Side-chain swaps in a nanobody against a bacterial toxin

The target is a bacterial toxin, or possibly one domain of it, with this sequence: MSRVRFTPEARTDLHDIWDYIARDTVDSASRFTDTIEEKCRLLGASPEMGRGRPELAPDLRSFPVGNYVIFYRPVRGGVEVVRVLSAARDIPSLF

The site is a mostly helical surface bordered by a strand near the toxin's N-terminus. The binder is a nanobody that starts as: QVQLVESGGGSVQAGGSLRLSCAASGSISSISAMGWFRQAPGKEREGVAALRTSDGSTYYANSVKGRFTVSLDNAKNTVYLQMNSLKPEDTALYYCAAMVRSGRGLSPPLLFEYWGQGTQVTVSA

Backbone model:
């Protein structure tokens, strides 16, 4: 089965997203982060599914989920999720 | 690394109260949040309440706001869910779960990585 790995930064991103949404309701926060995990598993199975982003970093790809974007790179046997960021942020300044 | 044990479930009539407990042991210094989830037969599991350990902030589902209170006893490493004004719709298997600040990054990474076995709450009309 394909591998999905999260960098320390990506895990922090997910914790921050959960925390932000949980201020409204904990259920919405958990449902959204579960959705992100589901999409990450799809990417692990099909790493080329996202859009290439060589202008941001070598081998980087992106996949949108709601108002957020999963940034990942293919690795042997799957993907490594590098960041999960709000689409409203100044993305290039973060790479 | 973290073990969670729930207790306090049971049967009560509508309007009643119950207090659930979740004792945490193991590598508890890594826990960043503790949460309560529930699942009724035929429904998806839903988040109920959570507490962030760094500052004690609490979060709730809309369906329980004003009726349920989550709290933490640091000395006992135990999180509580005080459930007041219970309704039949609150009938479910209740789970305690823990979020850790730095997981191993291995598959599969649920944000709440550690879960208890669940305790049943049944509310009769």
């Amino acid at each position: 089965m394909s591998r999905v790995r999260f960098t320390p930064e990506a895990r922090t991103d997910l914790h921050d997203i959960w925390d932000y949404i949980a201020r409204d309701t904990v259920d919405s926060a958990s449902r959204f982060t579960d959705t992100i995990e589901e999409k990450c598993r799809l990417l692990g199975a099909s790493p080329e599914m996202g859009r290439g982003r060589p202008e941001l970093a070598p081998d980087l790809r992106s996949f949108p989920v709601g108002n957020y974007v999963i940034f990942y790179r293919p690795v042997r046997g799957g993907v490594e999720v590098v960041r999960v960021l709000s689409a409203a942020r100044d993305i290039p300044s973060l790479f | 690394q973290v073990q969670l044990v729930e207790s306090g479930g049971g049967s009560v009539q509508a309007g009643g109260s119950l207090r659930l407990s979740c004792a945490a042991s193991g590598s508890i210094s890594s826990i960043s949040a503790m949460g309560w989830f529930r699942q009724a037969p035929g429904k998806e599991r839903e988040g109920v309440a959570a507490l962030r350990t760094s500052d004690g902030s609490t979060y709730y589902a809309n369906s329980v706001k004003g009726r349920f209170t989550v709290s933490l006893d640091n000395a006992k490493n135990t999180v509580y869910l005080q459930m007041n004004s219970l309704k039949p719709e609150d009938t479910a298997l209740y789970y305690c779960a823990a979020m850790v600040r730095s997981g191993r990054g291995l598959s599969p990474p649920l944000l709440f990585e550690y879960w208890g076995q669940g305790t049943q709450v049944t509310v009769s009309a």

Residues are numbered sequentially along each chain, not by an antibody scheme. Every structure and binding change here is a computer prediction, not an observation.

In the starting model, the nanobody's CDR2 and CDR3 loops gather around toxin Trp18. CDR2 also meets toxin Asp19 and Arg23, while CDR3 reaches toxin Phe6, Arg11 and Glu37. Each trial is made on, and compared with, the best design so far, called the baseline.

1. Q: What would you expect A33I, in CDR1, to do to binding? A: Probably strengthen it, and it joins the baseline. Binder Ala33 has no steady partner, whereas Ile33 rests against toxin Trp18. Its neighbour Ser32 also gains a hydrogen bond to toxin His15. The larger hydrocarbon side chain plausibly fills space beside the indole ring that a methyl group cannot reach.

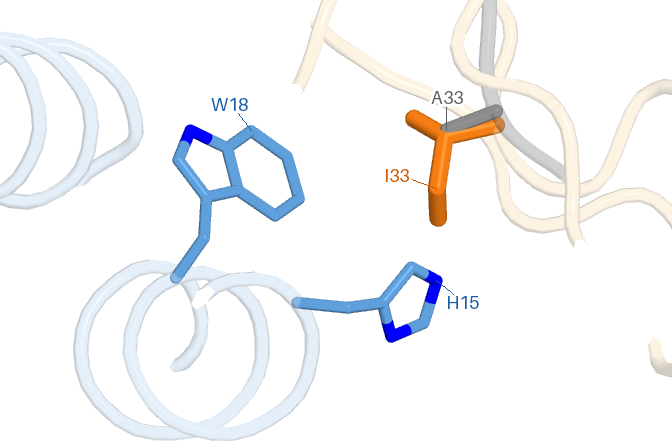
A33I beside toxin His15 and Trp18, with the old side chain gray, the new one orange and toxin residues blue. The close-ups each come from a single predicted structure, whose polar contacts are dashed; the description keeps to bonds found in a majority of the models.

2. Q: Does L110W, in CDR3, make the binder stick better? A: No, predicted binding is far worse, so the baseline stays. Binder Leu110 makes a backbone hydrogen bond with toxin Arg11. The tryptophan variant cannot be placed reliably, so crowding by its large ring is only a guess.

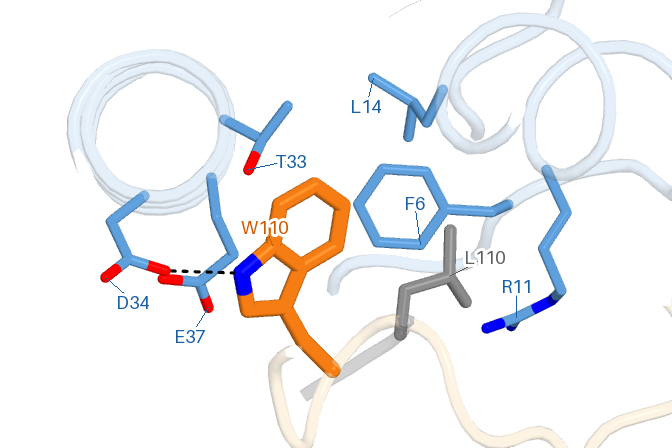
L110W with toxin Phe6, Arg11, Leu14 and Glu37.

3. Q: Does R52K, in CDR2, strengthen the binder's hold? A: Yes, the computed hold is stronger, and Lys52 is carried forward. Lysine keeps the salt bridge to toxin Asp19 without arginine's packing against it. Binder Tyr59 gains contact with toxin Trp18, and binder Leu111 a backbone hydrogen bond with toxin Arg11. Perhaps the slimmer cation lets nearby residues settle.

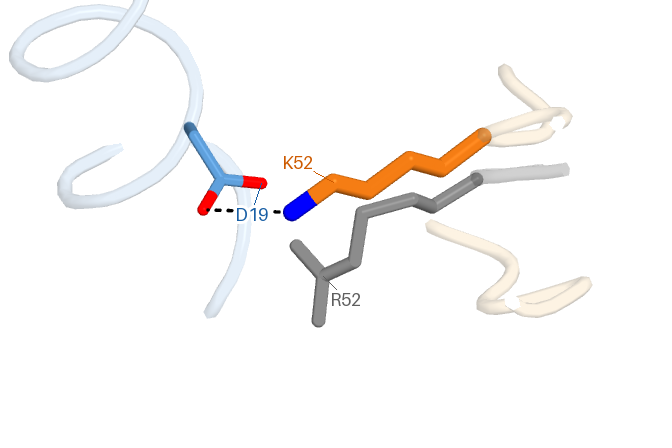
R52K with toxin Asp19.

4. Q: Is K52R together with P108R, in CDR3, predicted to strengthen or weaken binding? A: To weaken it greatly, and neither swap is kept. Binder Arg52 still pairs with toxin Asp19 but lies near the like charge of toxin Arg23. Binder Pro108 grazes toxin Val4, Arg5, Phe6 and Arg11, while Arg108 finds no lasting partner. Binder Val100 also loses its backbone bond to toxin Arg11. This trial alone cannot divide the blame.

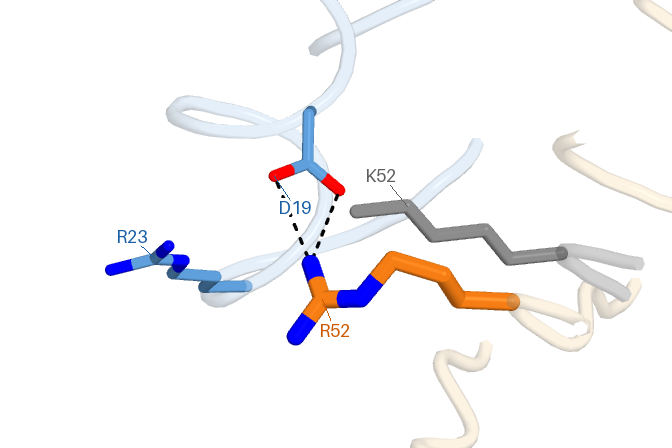
K52R with toxin Asp19 and Arg23.

5. Q: Would P108R alone make the binder better? A: Probably not; it looks worse in the model, so proline stays. Of proline's light contacts, arginine retains only toxin Val4, and binder Leu106 leaves toxin Thr7 and Glu80. Proline's rigid ring may help shape the loop. The milder loss suggests that Arg52 adds to the damage in trial 4.

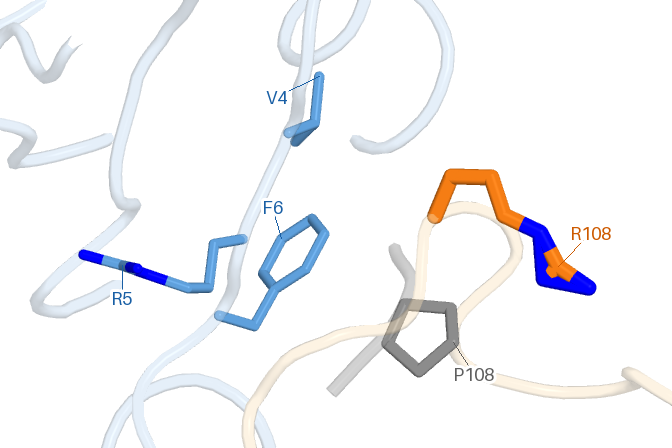
P108R with toxin Val4, Arg5 and Phe6.

6. Q: Is the CDR3 pair S107P and P108L enhancing, neutral or detrimental? A: Strongly detrimental to predicted affinity, and the baseline stands. Binder Ser107 shares a backbone-to-backbone hydrogen bond with toxin Phe6, whereas Pro107, which has no amide hydrogen to donate, makes no steady contact. Binder Leu108 does lie against toxin Val4, Phe6, Glu37 and Arg41, but that packing apparently cannot offset the losses, which include binder Glu44's salt bridge to toxin Arg31.

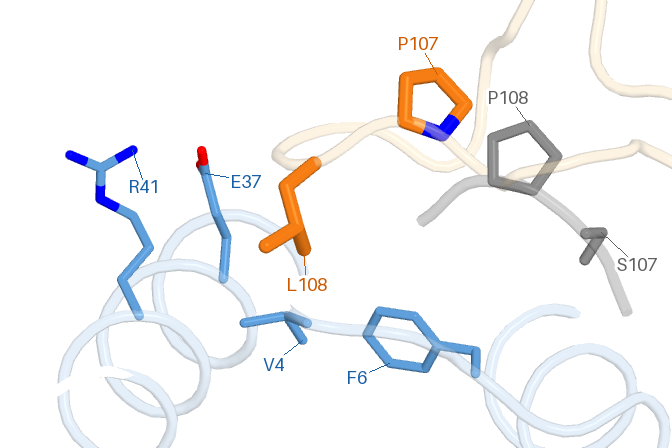
S107P and P108L with toxin Val4, Phe6, Glu37 and Arg41, the old binder laid onto the new pose.

7. Q: What should R104G with S107L, both in CDR3, do to binding, if anything? A: They are expected to weaken it sharply, and both are dropped. Binder position 104 only brushes toxin Pro8 either way. Binder Leu107 trades the backbone bond with toxin Phe6 for packing, and binder Leu106 and Pro109 lose contacts. Backbone pairing with this strand may matter, though neither swap is tested alone.

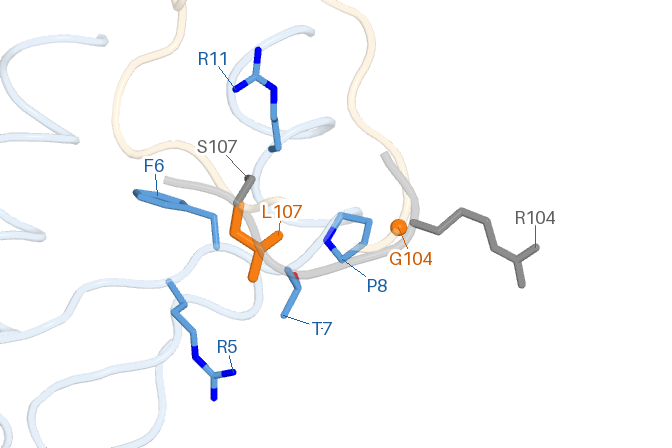
R104G and S107L with toxin Arg5, Phe6, Thr7, Pro8 and Arg11.

8. Q: Does the binder stick better with S32K, in CDR1? A: No, modelled binding is much worse, so serine remains. Binder Ser32 hydrogen-bonds to toxin His15, while Lys32 holds onto nothing consistently. Farther away, binder Glu44 loses its salt bridge and CDR3 contacts rearrange, suggesting that the long, charged side chain shifts how the nanobody sits.

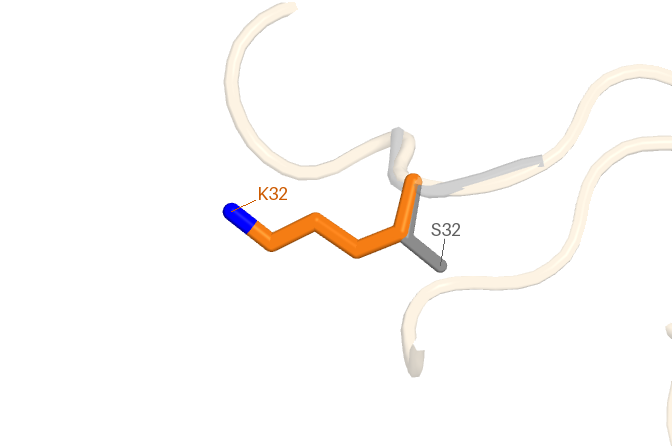
S32K, the old binder laid onto the new pose, with no toxin residue near enough to draw.

9. Q: Do S107K and L111V, both in CDR3, tighten the hold on the toxin? A: Yes, predicted binding strengthens, and both enter the baseline. Binder Lys107 merely skims toxin Val4, but the backbone pairing with toxin Phe6 passes to binder Leu106, and binder Pro108 now leans on that same phenylalanine. Binder Val111 keeps leucine's packing against toxin Trp18 and Thr33, giving up Leu14 and the backbone bonds to Arg11 and Glu37. Binder Arg101 gains a backbone bond to toxin Arg11, while binder Ser32 and Glu44 lose their polar links. The loop seems to reseat itself along the strand, though neither swap can take sole credit.

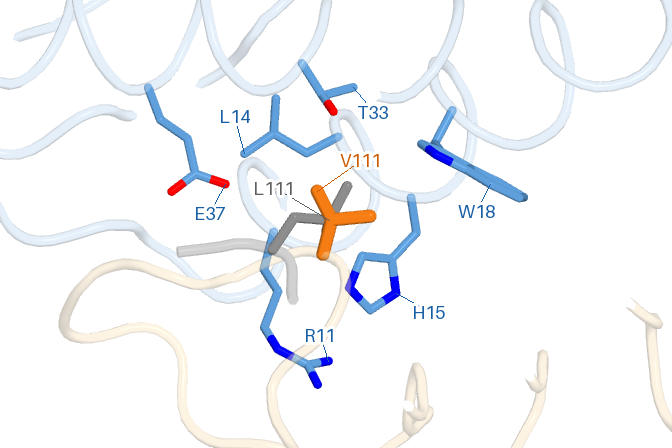
L111V with toxin Arg11, Leu14, Trp18, Thr33 and Glu37.

10. Q: Is P109Y with F112H, both in CDR3, predicted to strengthen or weaken binding? A: To weaken it severely, leaving the baseline unchanged. Binder Pro109 lightly touches toxin Glu37, and binder Phe112 lies against toxin Trp18. The variant yields no trustworthy pose, so its contacts cannot explain the result. Polar histidine might be a poorer partner for the indole, but tyrosine could equally be responsible.

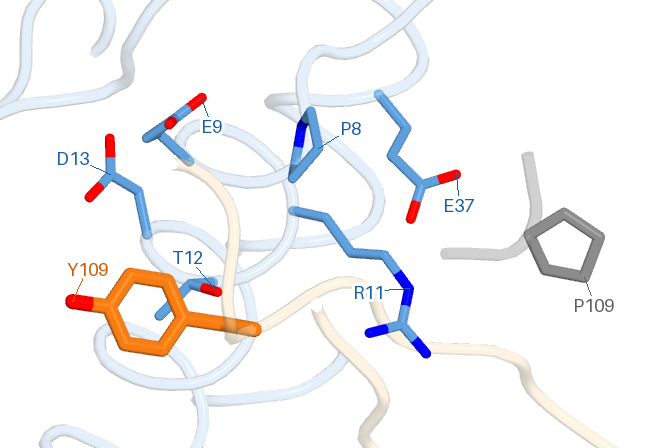
P109Y, the variant laid onto the earlier design's pose, with toxin Pro8, Glu9, Arg11 and Glu37.

11. Q: Would P109A improve the binder? A: Probably not; it is predicted to be worse and is set aside. Alanine exchanges proline's faint contact with toxin Glu37 for packing against toxin Val4 and Phe6. However, binder Val100 and Arg101 lose their backbone bonds to toxin Arg11, and the strand pairing slips from binder Leu106 back to position 107. Proline may contribute more through loop shape than through direct contact.

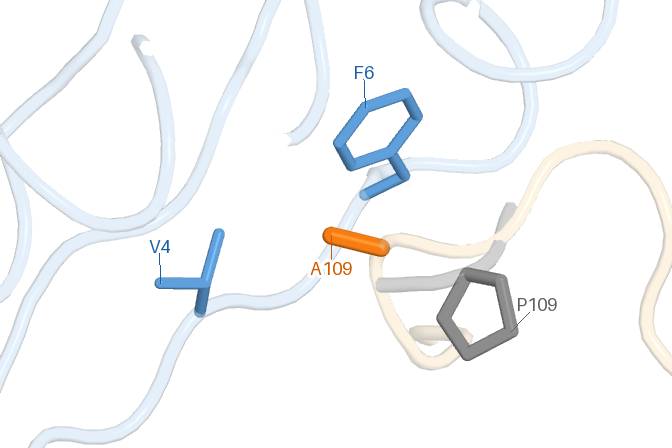
P109A with toxin Val4 and Phe6, the old binder laid onto the new pose.

12. Q: How would you classify Y59E, in CDR2: enhancing, neutral or detrimental? A: Highly detrimental to computed affinity, so tyrosine stays. Binder Tyr59 spreads across toxin Trp18, Ala22, Arg23 and Val26 and hydrogen-bonds to toxin Asp19. No dependable pose emerges for glutamate, which presumably forfeits the aromatic packing and brings a negative charge toward that aspartate.

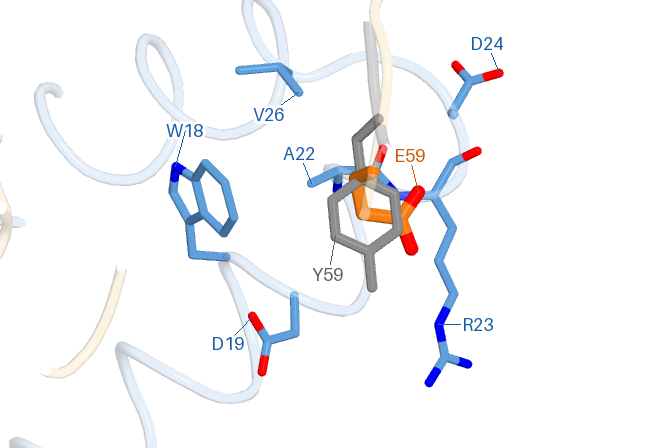
Y59E with toxin Trp18, Asp19, Ala22, Arg23 and Val26.

13. Q: Does P108R strengthen the hold now that the baseline carries Lys107 and Val111? A: No, predicted binding gets far weaker, and the swap is discarded. Binder Pro108 now nestles against toxin Phe6 and Glu37. Arginine makes no stable contact, even with that glutamate, and the backbone bonds from binder Arg101 and Leu106 disappear. A nearby opposite charge does not guarantee a salt bridge.

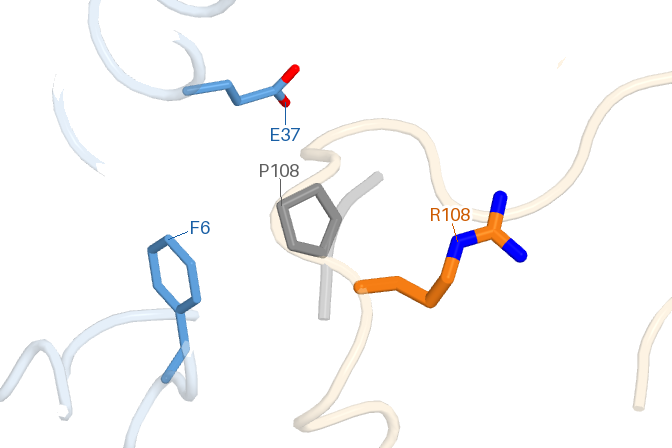
P108R with toxin Phe6 and Glu37.

14. Q: On this baseline, is K52R with P108R predicted to strengthen or weaken binding? A: To weaken it greatly, so nothing is carried forward. Either residue at binder position 52 pairs with toxin Asp19 and sits near toxin Arg23, so lysine does not simply escape that repulsion. Binder Arg108 only grazes toxin Phe6, and the backbone bonds lost in trial 13 vanish again. That trial shows that P108R suffices for a large loss.

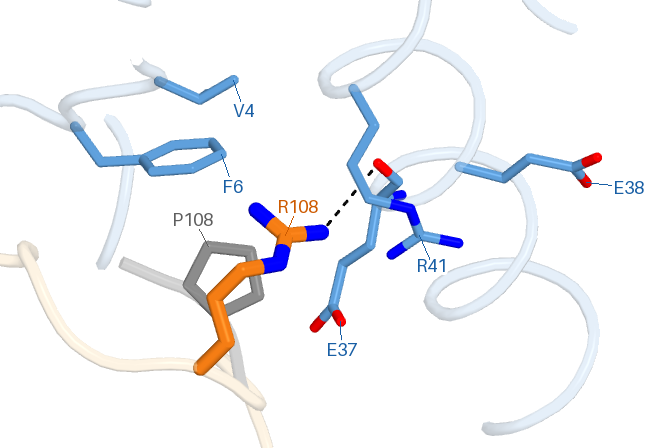
P108R with toxin Val4, Phe6, Glu37, Glu38 and Arg41.

15. Q: Would L106A with P108R, both in CDR3, make a better binder? A: Probably not; the prediction is worse, and the baseline holds. Binder Ala106 loses the backbone pairing with toxin Phe6 and just brushes toxin Val4. Binder Arg108 replaces proline's packing with glancing contacts to toxin Val4 and Arg11. The loss is smaller than with P108R alone, for reasons the contacts leave unclear.

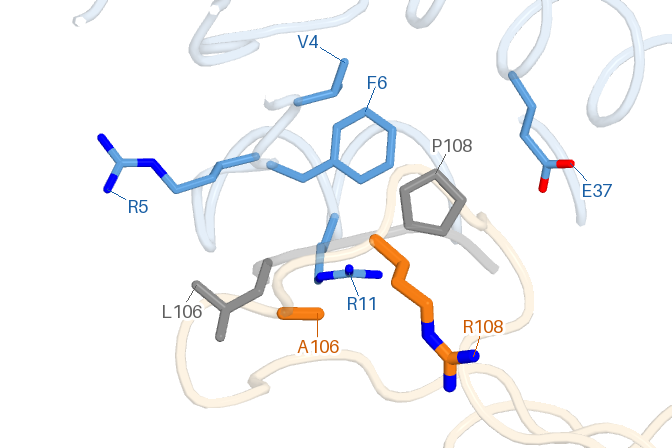
L106A and P108R with toxin Val4, Arg5, Phe6, Arg11 and Glu37.

16. Q: Is P108Y enhancing, neutral or detrimental? A: Detrimental to modelled affinity, so proline is retained. Tyrosine lies against toxin Glu37 and Arg41 but leaves toxin Phe6, and binder Arg101 and Leu106 again lose their backbone bonds. Since an uncharged replacement also does worse, proline's compactness and rigidity are probably what suit this position.

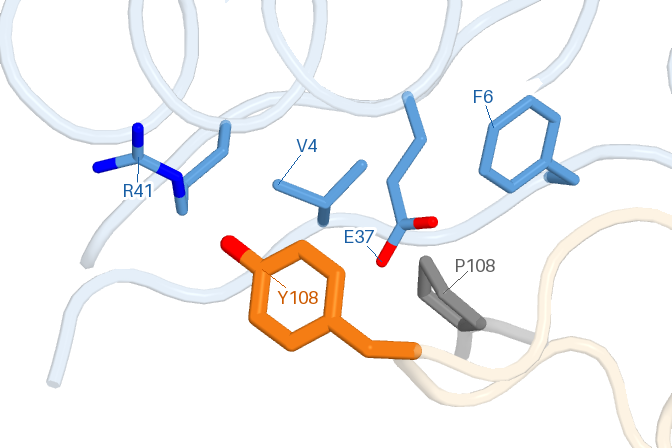
P108Y with toxin Val4, Phe6, Glu37 and Arg41.

The best design overall comes from trial 9 and carries A33I, R52K, S107K and L111V. It is predicted to bind far better than the start, with a confidently modelled interface. Its sequence is: QVQLVESGGGSVQAGGSLRLSCAASGSISSISIMGWFRQAPGKEREGVAALKTSDGSTYYANSVKGRFTVSLDNAKNTVYLQMNSLKPEDTALYYCAAMVRSGRGLKPPLVFEYWGQGTQVTVSA

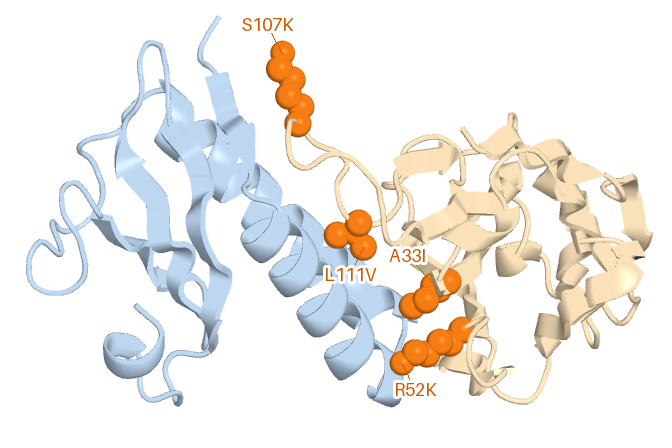
The whole final complex, with the toxin pale blue, the nanobody pale orange and side chains that differ from the start as orange spheres.

What does this toxin want from a binder? On the helical surface, the predictions favor hydrophobic cover for toxin Trp18, supplied by binder Ile33, Ala50, Tyr59, Met99, Val111 and Phe112. Around it they favor complementary polar groups: binder Lys52, in preference to arginine, and Tyr59 meet toxin Asp19, while binder Glu113, never varied here, pairs with toxin Arg11.

Along the strand, the predictions favor a well-shaped CDR3 backbone. Binder Gly105 and Leu106 pair with toxin Phe6, binder Val100 and Arg101 bond to toxin Arg11, and binder Leu110 rests against toxin Phe6 and Leu14. The prolines at binder positions 108 and 109 appear to support that arrangement. The predictions argue against replacing either proline, and against lysine at binder position 32, glutamate at 59 or tryptophan at 110. They also disfavor new side-chain packing that comes at the cost of the loop's backbone hydrogen bonds.